User: The target is the CpXC domain-containing protein from Chloroflexota, and the binder is a 92-residue minibinder.
Target sequence: MSRSTTQTFTCPCGQVFTGQAYEYVNVADDAHLRYVVLAGLINVSTCPNCGRRAAVSIPFVYSDPAYNLLAYVHPRADAPEDARLLILEKLRDVYMDASKLQHEQQDKNGESNGNNGGRVVSLSASEAKDMPPLKVVFGMDQLGELINNELSQEDRLGRLALSTQSRSEAERGQFHDITRKLATEMGCCIEVEDLPDEYTVWLYGSRRQVGALMRELATRG
Starting binder sequence: MTLAEFLRRNGELVVFEPDLDPDDDPPLPPELDRLIFRIFARAMRGREPLSREERKAAYREARRIAAASPDDSDEGRRRRAARLRAFLDRLR

This is the structural model for those sequences.
């Protein structure tokens, strides 16, 4: 289960506001979050005062069990080398402790390891076979590259823009509501851009999902 | 009325990302990809009649222009956007 916490966002305009930020993303439970990450929208929120994007820089874990992918994402791509090495060393220790705890919990909960007469499984880094290897990335660009290296072409990020030139607030609201419902049905996420002369909804999902949506829209009578 | 029918009847401009080949079009950082697509989508609004291949070629060139401008300062971002818009305006 993905886990978010309440975090404080500070907009460049000076506005301080609260929002949800993910500490743990599990794509098996929340498949759309893969595309929120790939679109660069994870832990980004819209300022209620000026409409700009504000991000919170917290570390989080990205789990994609379908690709045996487990990544610790450090928010600062520009961390100095010595800080990076310290982070890697500490994460190795935490990963090893988490592996050991998982094996001990399995032994405690049943006979899952009892097939060998009660033999205790070693929890060394090279022998933590019940957990995916922990990857460590610095910044969202490295995370995106890591994810894309595992994805088929059809599962890579697809993008679609839908817009209206209507200046009516009511028509823009209806356009947004309808587009959000369609995006939800198709498993896509959306981002809204409200400009004086154009209202745009940006949709993000797999290339398969976006392609199917585009084909449905193109079959106009 | 279906949701798709509603969107079609309201005269929506529909722009989608051209289909790129990962072997020929390596991935870019996600934030840069999003920026390029937004500028490209706005530039393609109301334009006819670029073929599928012409749109693909234009998108590839836009990606090259953006990648060649790595300065992420406010000034660098403005210059990058201006170069992208200038390139895309020449396709009219």
């Amino acid at each position: 289960m993905s886990r978010s916490t309440t975090q404080t966002f500070t907009c460049p305009c000076g506005q301080v506001f609260t929002g949800q930020a993910y500490e743990y993303v599990n794509v098996a439970d929340d498949a759309h979050l893969r595309y929120v990450v790939l679109a660069g929208l994870i832990n980004v929120s819209t300022c209620p005062n000026c409409g700009r994007r504000a991000a919170v820089s917290i570390p989080f874990v990205y789990s994609d069990p379908a690709y045996n992918l487990l990544a610790y994402v450090h928010p600062r791509a520009d961390a100095p080398e010595d800080a990076r090495l310290l982070i890697l060393e500490k994460l190795r220790d935490v990963y090893m402790d988490a592996s050991k705890l998982q094996h001990e919990q399995q032994d405690k909960n049943g006979e899952s390891n009892g097939n060998n007469g009660g033999r205790v499984v070693s929890l060394s880094a090279s022998e933590a076979k019940d957990m995916p290897p922990l990857k460590v990335v610095f910044g969202m660009d490295q995370l995106g590259e890591l994810i894309n290296n595992e994805l088929s072409q059809e599962d890579r990020l697809g993008r679609l823009a839908l817009s209206t030139q209507s200046r009516s607030e009511a028509e823009r609201g209806q356009f947004h509501d309808i587009t959000r419902k369609l995006a939800t049905e198709m498993g896509c996420c959306i981002e809204v851009e409200d400009l004086p002369d154009e209202y745009t909804v940006w949709l993000y999902g797999s290339r398969r999902q976006v392609g199917a949506l585009m084909r449905e829209l193109a079959t106009r009578g | 009325m279906t949701l798709a029918e509603f969107l079609r009847r309201n005269g929506e401009l529909v722009v989608f990302e051209p289909d790129l080949d990962p072997d020929d079009d390596p991935p870019l950082p996600p934030e840069l990809d999003r920026l390029i697509f937004r500028i490209f989508a706005r530039a393609m609004r109301g334009r006819e009649p670029l073929s599928r291949e012409e749109r693909k070629a234009a998108y590839r060139e836009a990606r090259r222009i953006a990648a060649a401008s790595p300065d992420d300062s406010d000034e660098g971002r403005r210059r990058r956007a201006a170069r992208l818009r200038a390139f895309l305006d020449r396709l009219r």
Structures and changes in binding alike are computed here, not measured, so whether any of these designs really binds is unknown. Take the triple mutant E17Q, L20I, R45H first: is it predicted to weaken or strengthen the association of the binder with the target?

Advisor: To weaken it, by a large margin, so the starting design remains the parent. In the parent, binder Glu17, in the loop after strand 1, pairs with the target's Arg159 through a salt bridge and a backbone-backbone hydrogen bond. Binder Leu20 makes a backbone hydrogen bond to the target's Gln153, and binder Arg45 forms a salt bridge with the target's Glu198. For the mutant, the model settles on no reliable placement. Glutamine has no charge to offer Arg159, which may contribute, but the three mutations can't be separated.

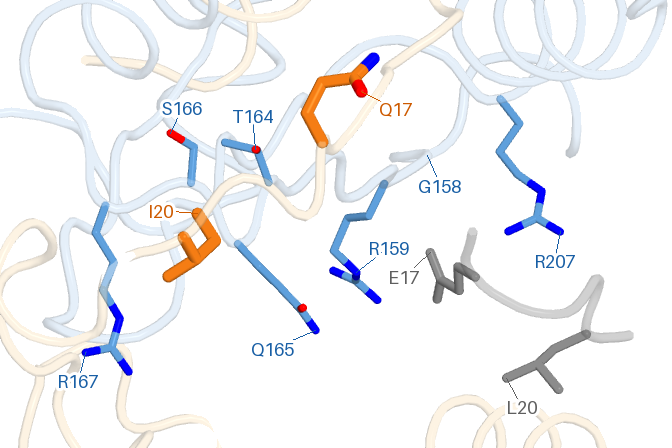
E17Q and L20I near the target's Arg159 and Arg207, with the old side chains in gray, the new ones in orange and the target's residues in blue. Here and below, any dashes link polar atoms that lie close in one sampled model; the text counts only contacts that most of the models share.

User: Is binding predicted to be impaired by R45K alone?

Advisor: No, it's predicted to improve, and R45K joins the parent. Position 45 lies in the loop after binder helix 2. Lys45 keeps the salt bridge with the target's Glu198, though the closer packing Arg45 had there is gone. Elsewhere, binder Asp25 gains a salt bridge with the target's Arg207, and binder Pro30 now rests against the target's Gly40. Keeping a positive charge opposite Glu198 plausibly matters, but the contacts at 45 alone don't explain the gain.

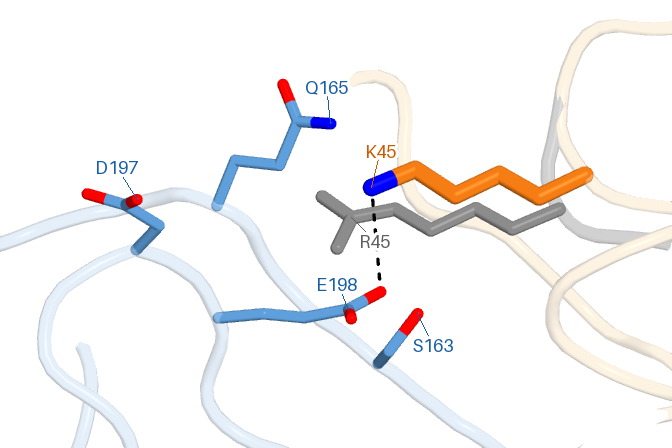
R45K beside the target's Asp197 and Glu198.

User: Could I trouble you to assess whether E12Y is predicted to make this a better or a worse binder?

Advisor: A worse binder, so the parent is unchanged. Binder Glu12 sits in the loop between helix 1 and strand 1, against the target's Ser163 and Thr164. Tyr12 turns to the target's Phe175 instead. Further off, the binder loses Asp25's salt bridge with the target's Arg207, Phe37's contact with Leu160 and Arg38's salt bridge with Glu191. One aromatic contact probably doesn't repay those losses.

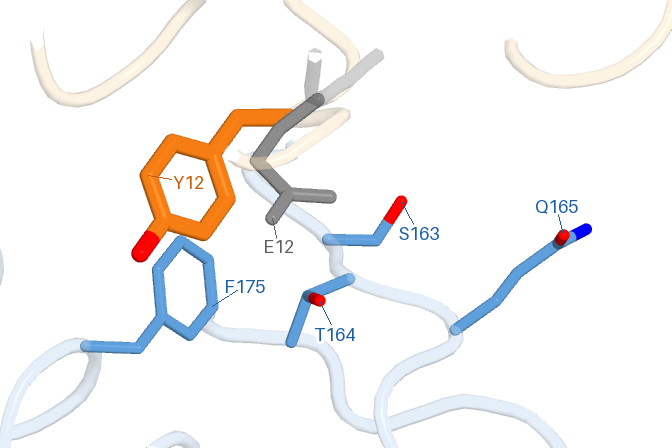
E12Y near the target's Ser163, Thr164 and Phe175.

User: With F6L, does the binder become less sticky toward the target, as far as the model can tell?

Advisor: Yes, less sticky by prediction, and the parent stays. Phe6, on binder helix 1, lies against the target's Gln174, Phe175 and Ile178; Leu6 keeps only Phe175. Binder Asn10 picks up new contacts with the target's Gln165, Ser166 and Glu171, but binder strand 1 and the loop after it lose ground: Val14 leaves Leu162, and Val15 and Glu17 lose their backbone pairing with Ala161 and Arg159. Leucine is smaller and has no ring, so it likely covers this greasy patch less well.

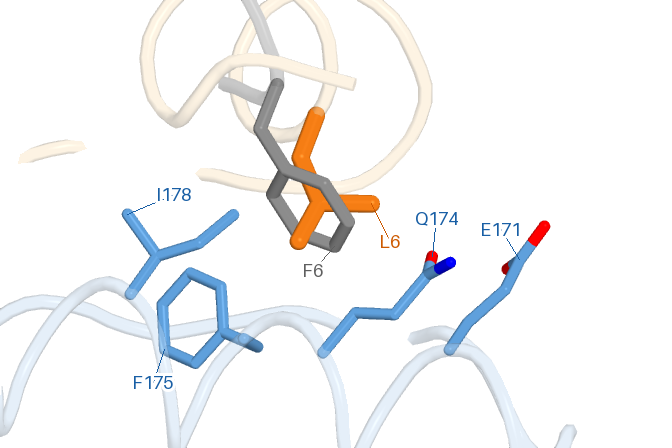
F6L facing the target's Gln174, Phe175 and Ile178.

User: State whether the triple mutant L13I, P30G, Y59V is predicted to be favourable or unfavourable for binding.

Advisor: Unfavourable, and the parent holds. Binder Leu13, next to Glu12, gives up its backbone-backbone hydrogen bond with the target's Ser163, and Ile13 leans on Leu162 instead. At the start of binder helix 2, Pro30 rests on the target's Gly40, whereas Gly30 makes only glancing contact with Leu38, Ala39 and Gly40. Tyr59, on helix 3, only grazes Arg159, and Val59 reaches nothing steadily. Binder Val14, Val15 and Phe16 also lose contacts. Glycine's lack of a side chain may hurt, but this mutant doesn't show which mutation is to blame.

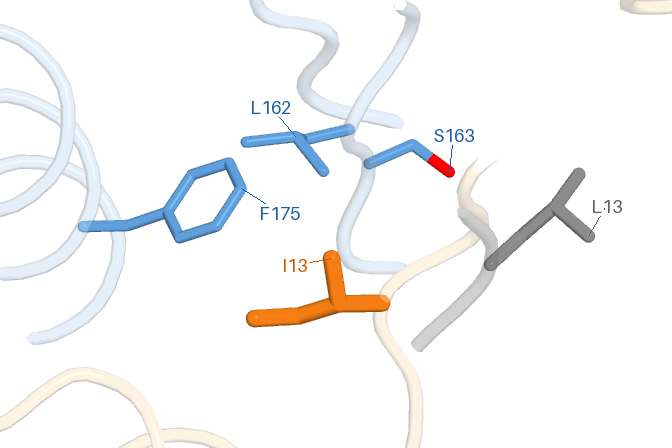
L13I near the target's Leu162, Ser163 and Phe175.

User: Is the triple mutant F16K, F37M, R38K predicted to weaken or strengthen the association?

Advisor: To weaken it; the parent is kept. Phe16, on binder strand 1, covers the target's Met214, while Lys16 only brushes Arg159. Phe37, on helix 2, touches Arg159, Leu160, Ala161 and Trp202; Met37 retains Arg159 alone. Lys38 stays against Trp202 but loses Arg38's salt bridge with the target's Glu191. Swapping a greasy ring for a charge at 16 looks a poor match for Met214, though the three mutations share the result.

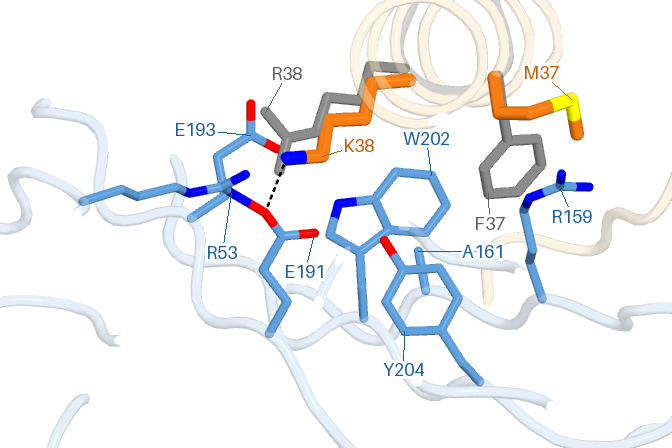
F37M and R38K around the target's Arg159, Glu191 and Trp202.

User: Is binding predicted to be impaired by Y59R?

Advisor: Yes, badly, so the parent is unchanged. Tyr59 makes only light contact with the target's Arg159, yet with Arg59 the model finds no dependable pose. A likely reason is charge: the mutation brings a second positive group near Arg159.

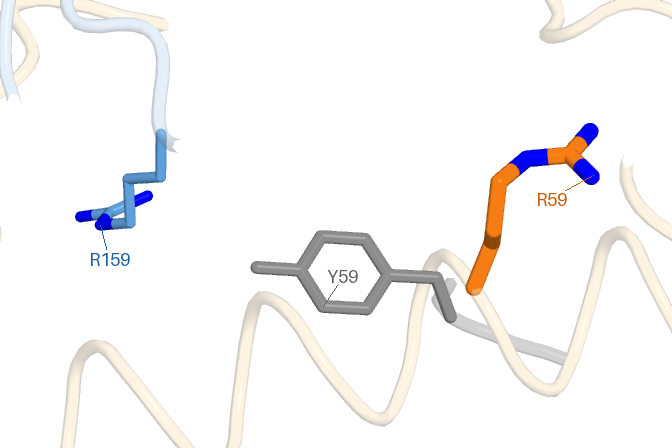
Y59R beside the target's Arg159.

User: Could I trouble you for the same assessment of the triple mutant E12L, V14T, F37I: better or worse, by prediction?

Advisor: Much worse, and the parent stays. In the parent, binder Glu12 touches the target's Ser163 and Thr164, Val14 on strand 1 sits against Leu162 and Leu217, and Phe37 covers Arg159, Leu160, Ala161 and Trp202. The mutant's placement can't be trusted, so no new contacts can be read from it. Threonine is more polar than valine and isoleucine lacks phenylalanine's ring, so either could cost greasy contact; the mutant doesn't tell them apart, or clear E12L.

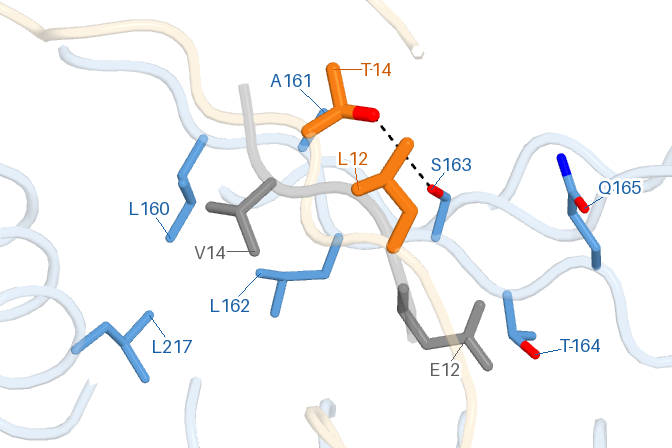
E12L and V14T near the target's Leu162, Ser163 and Leu217.

User: With the triple mutant E12Y, L13P, R38K, is the binder predicted to become less sticky?

Advisor: No, stickier, and all three mutations pass into the parent. The binder shifts on the target. Tyr12 now lies against the target's Ala161 and Ser163, and Pro13 gives up the backbone hydrogen bond with Ser163 but meets Met214. Lys38 keeps both the salt bridge with Glu191 and the contact with Trp202. Binder Leu7, Val15 and Pro30 gain contacts with Ile178, Met214 and Met140, while Val14, Val15 and Phe16 lose others. Lys38 preserves the charge Glu191 needs, but the gain belongs to the trio. E12Y alone was predicted to hurt, so its effect seems to depend on its surroundings.

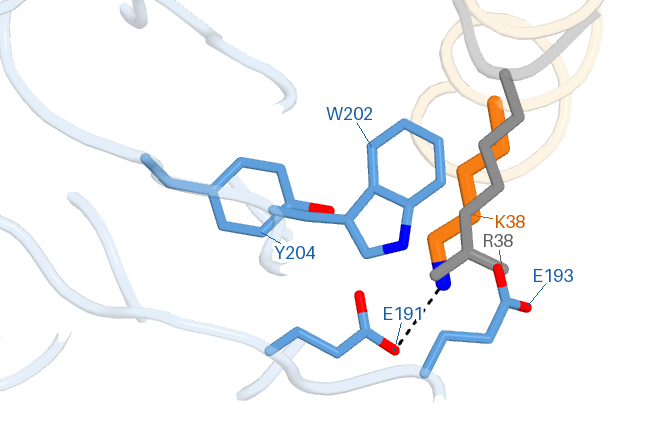
R38K facing the target's Glu191 and Trp202.

User: State whether the triple mutant I36L, A41V, D74M is predicted to be favourable or unfavourable.

Advisor: Neither; it looks about neutral, and the parent is retained. On binder helix 2, residue 36 has no steady target contact before or after, and Val41 stays on the target's Trp202 just as Ala41 did. On helix 4, Asp74 grazes Leu195 and Pro196, while Met74 touches nothing steadily. The pose moves, and the binder loses two salt bridges, Glu17 with Arg207 and Arg78 with Asp197. The small direct changes fit a flat result, though any opposing effects would be hidden.

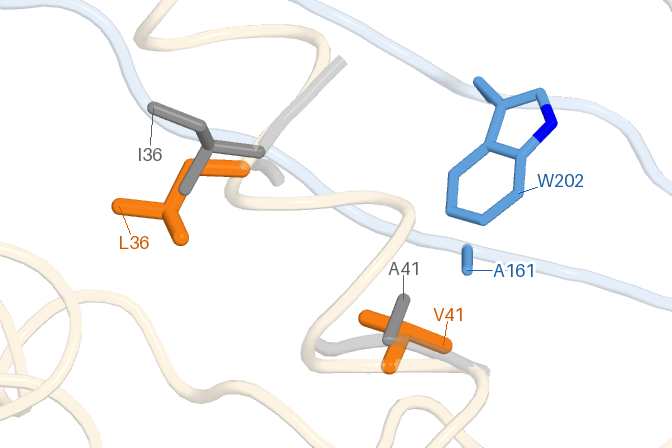
I36L and A41V, with the target's Ala161 and Trp202.

User: Is D33N predicted to weaken or strengthen the association?

Advisor: To weaken it greatly; the parent stands. Asp33, on binder helix 2, forms a salt bridge with the target's Arg159. Asn33 is close in size but uncharged, and the model no longer gives a reliable pose. The lost negative charge is the likeliest cause.

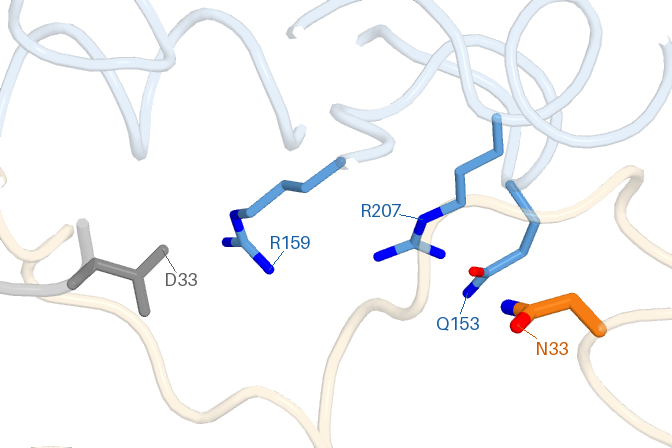
D33N near the target's Arg159.

User: Is binding predicted to be impaired by Y12I?

Advisor: Not at all; it's predicted to be greatly enhanced, and Ile12 enters the parent. Tyr12 touches the target's Ala161 and Ser163, whereas Ile12 sits against Leu162 and Phe175. The pose shifts too: binder Ala4 reaches Glu216, Leu7 reaches Leu162 and Val14 reaches Leu160, while Leu3 and Leu7 leave Ile178 and Phe6 leaves Gln174. A purely greasy side chain probably suits Leu162 and Phe175 better than one carrying a hydroxyl.

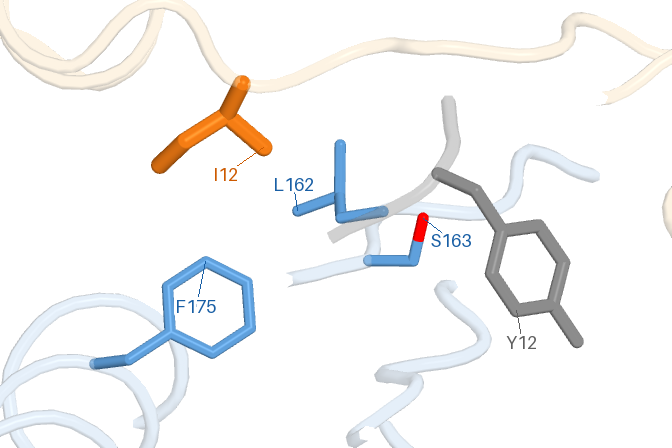
Y12I near the target's Leu162, Ser163 and Phe175.

User: Could I trouble you to assess L20F: a better or a worse binder, by prediction?

Advisor: A much worse one, so the parent remains. Leu20, in the loop after binder strand 1, only skims the target's Gln153, and Phe20 finds no steady contact. The pose shifts: Ile12 loses Phe175, Val14 loses Leu160 and Val15 loses its backbone pairing with Ala161. New contacts from binder Leu3, Leu7 and Pro30 don't make up for it. The larger ring may not be accommodated here, but the contacts don't settle that.

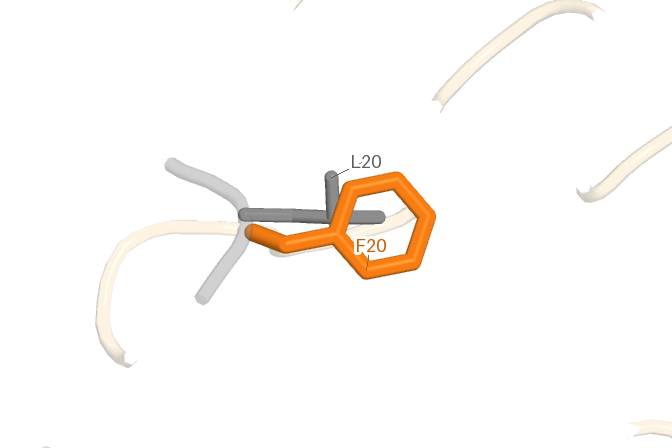
L20F in the loop after binder strand 1, with no target residue close enough to be drawn.

User: And P30G by itself: does the binder become less sticky, by prediction?

Advisor: Yes, far less, and the parent is kept. Pro30 rests on the target's Asp141; Gly30 only skims Leu38, Ala39 and Gly40. Binder Leu7, Val14 and Phe16 lose contacts with Leu162, Leu160 and Val210, despite new ones from Phe6, Leu7 and Ile12. Glycine has no side chain to fill the space, which probably contributes.

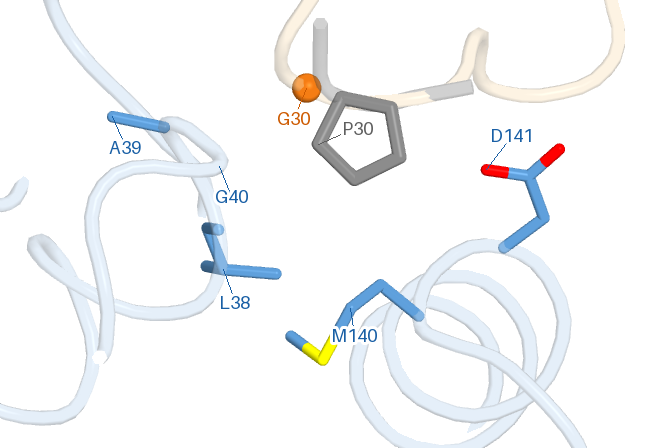
P30G near the target's Leu38, Gly40 and Asp141.

User: State whether the triple mutant M1W, R8D, R34F is predicted to be favourable or unfavourable.

Advisor: Strongly unfavourable; the parent stays. At the binder's start, Met1 grazes the target's Leu182 and Trp1 grazes Gln174. On helix 1, Arg8's side chain hydrogen-bonds to the backbone of Glu216; Asp8 loses that but gains a salt bridge with Arg220. On helix 2, Arg34 hydrogen-bonds to the backbone of Ala39 and Gly40, forms a salt bridge with Glu191 and touches Leu41 and Tyr204. Phe34 lies against Arg159, Glu191 and Trp202 without those polar links. Losing Arg34's charge is a plausible cost, but the mutations came together.

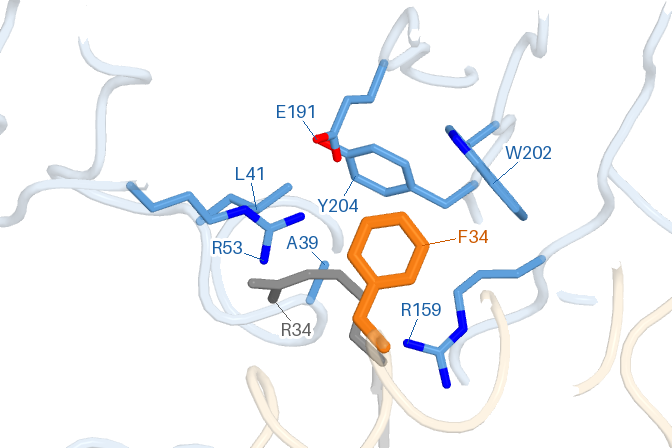
R34F among the target's Ala39, Glu191 and Tyr204.

User: Which design leads overall?

Advisor: The parent set by Y12I. Relative to the start it carries E12I, L13P, R38K and R45K, and it is predicted to bind far better, with a confidently modelled interface.
Best design sequence: MTLAEFLRRNGIPVVFEPDLDPDDDPPLPPELDRLIFKIFARAMKGREPLSREERKAAYREARRIAAASPDDSDEGRRRRAARLRAFLDRLR

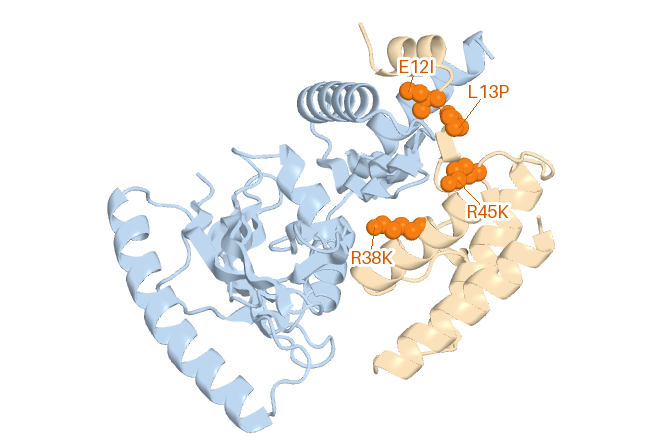
The whole complex, with the target in pale blue, the binder in pale orange and the side chains that differ from the start as orange spheres.

User: So what does this target want from a binder?

Advisor: The predictions favor a greasy face ringed by matched charges. On the binder's first helix and strand, Leu3, Phe6, Leu7, Ile12, Val14 and Phe16 cover a greasy surface that includes the target's Leu160, Leu162, Phe175 and Met214. Phe6 is best left large and aromatic, since leucine alone was predicted to hurt. Position 12 favors isoleucine over tyrosine in the final setting; leucine was tried only in a losing trio, so it stays open.

On binder helix 2, Phe37 covers Leu160 and Trp202, and both mutants that replaced it lost, though always alongside other changes. Asp33 should keep its negative charge for Arg159, and Glu17 probably should too. Positive side chains suit positions 34, 38, 42 and 45, near Glu191, Glu193 and Glu198; lysine serves at 45, and at 38 within the winning trio. Pro30 is best kept.

The predictions advise against glycine at 30, phenylalanine at 20 and a positive charge at 59, close to Arg159. Position 41 seems to tolerate alanine or valine, though that rests on one neutral trio.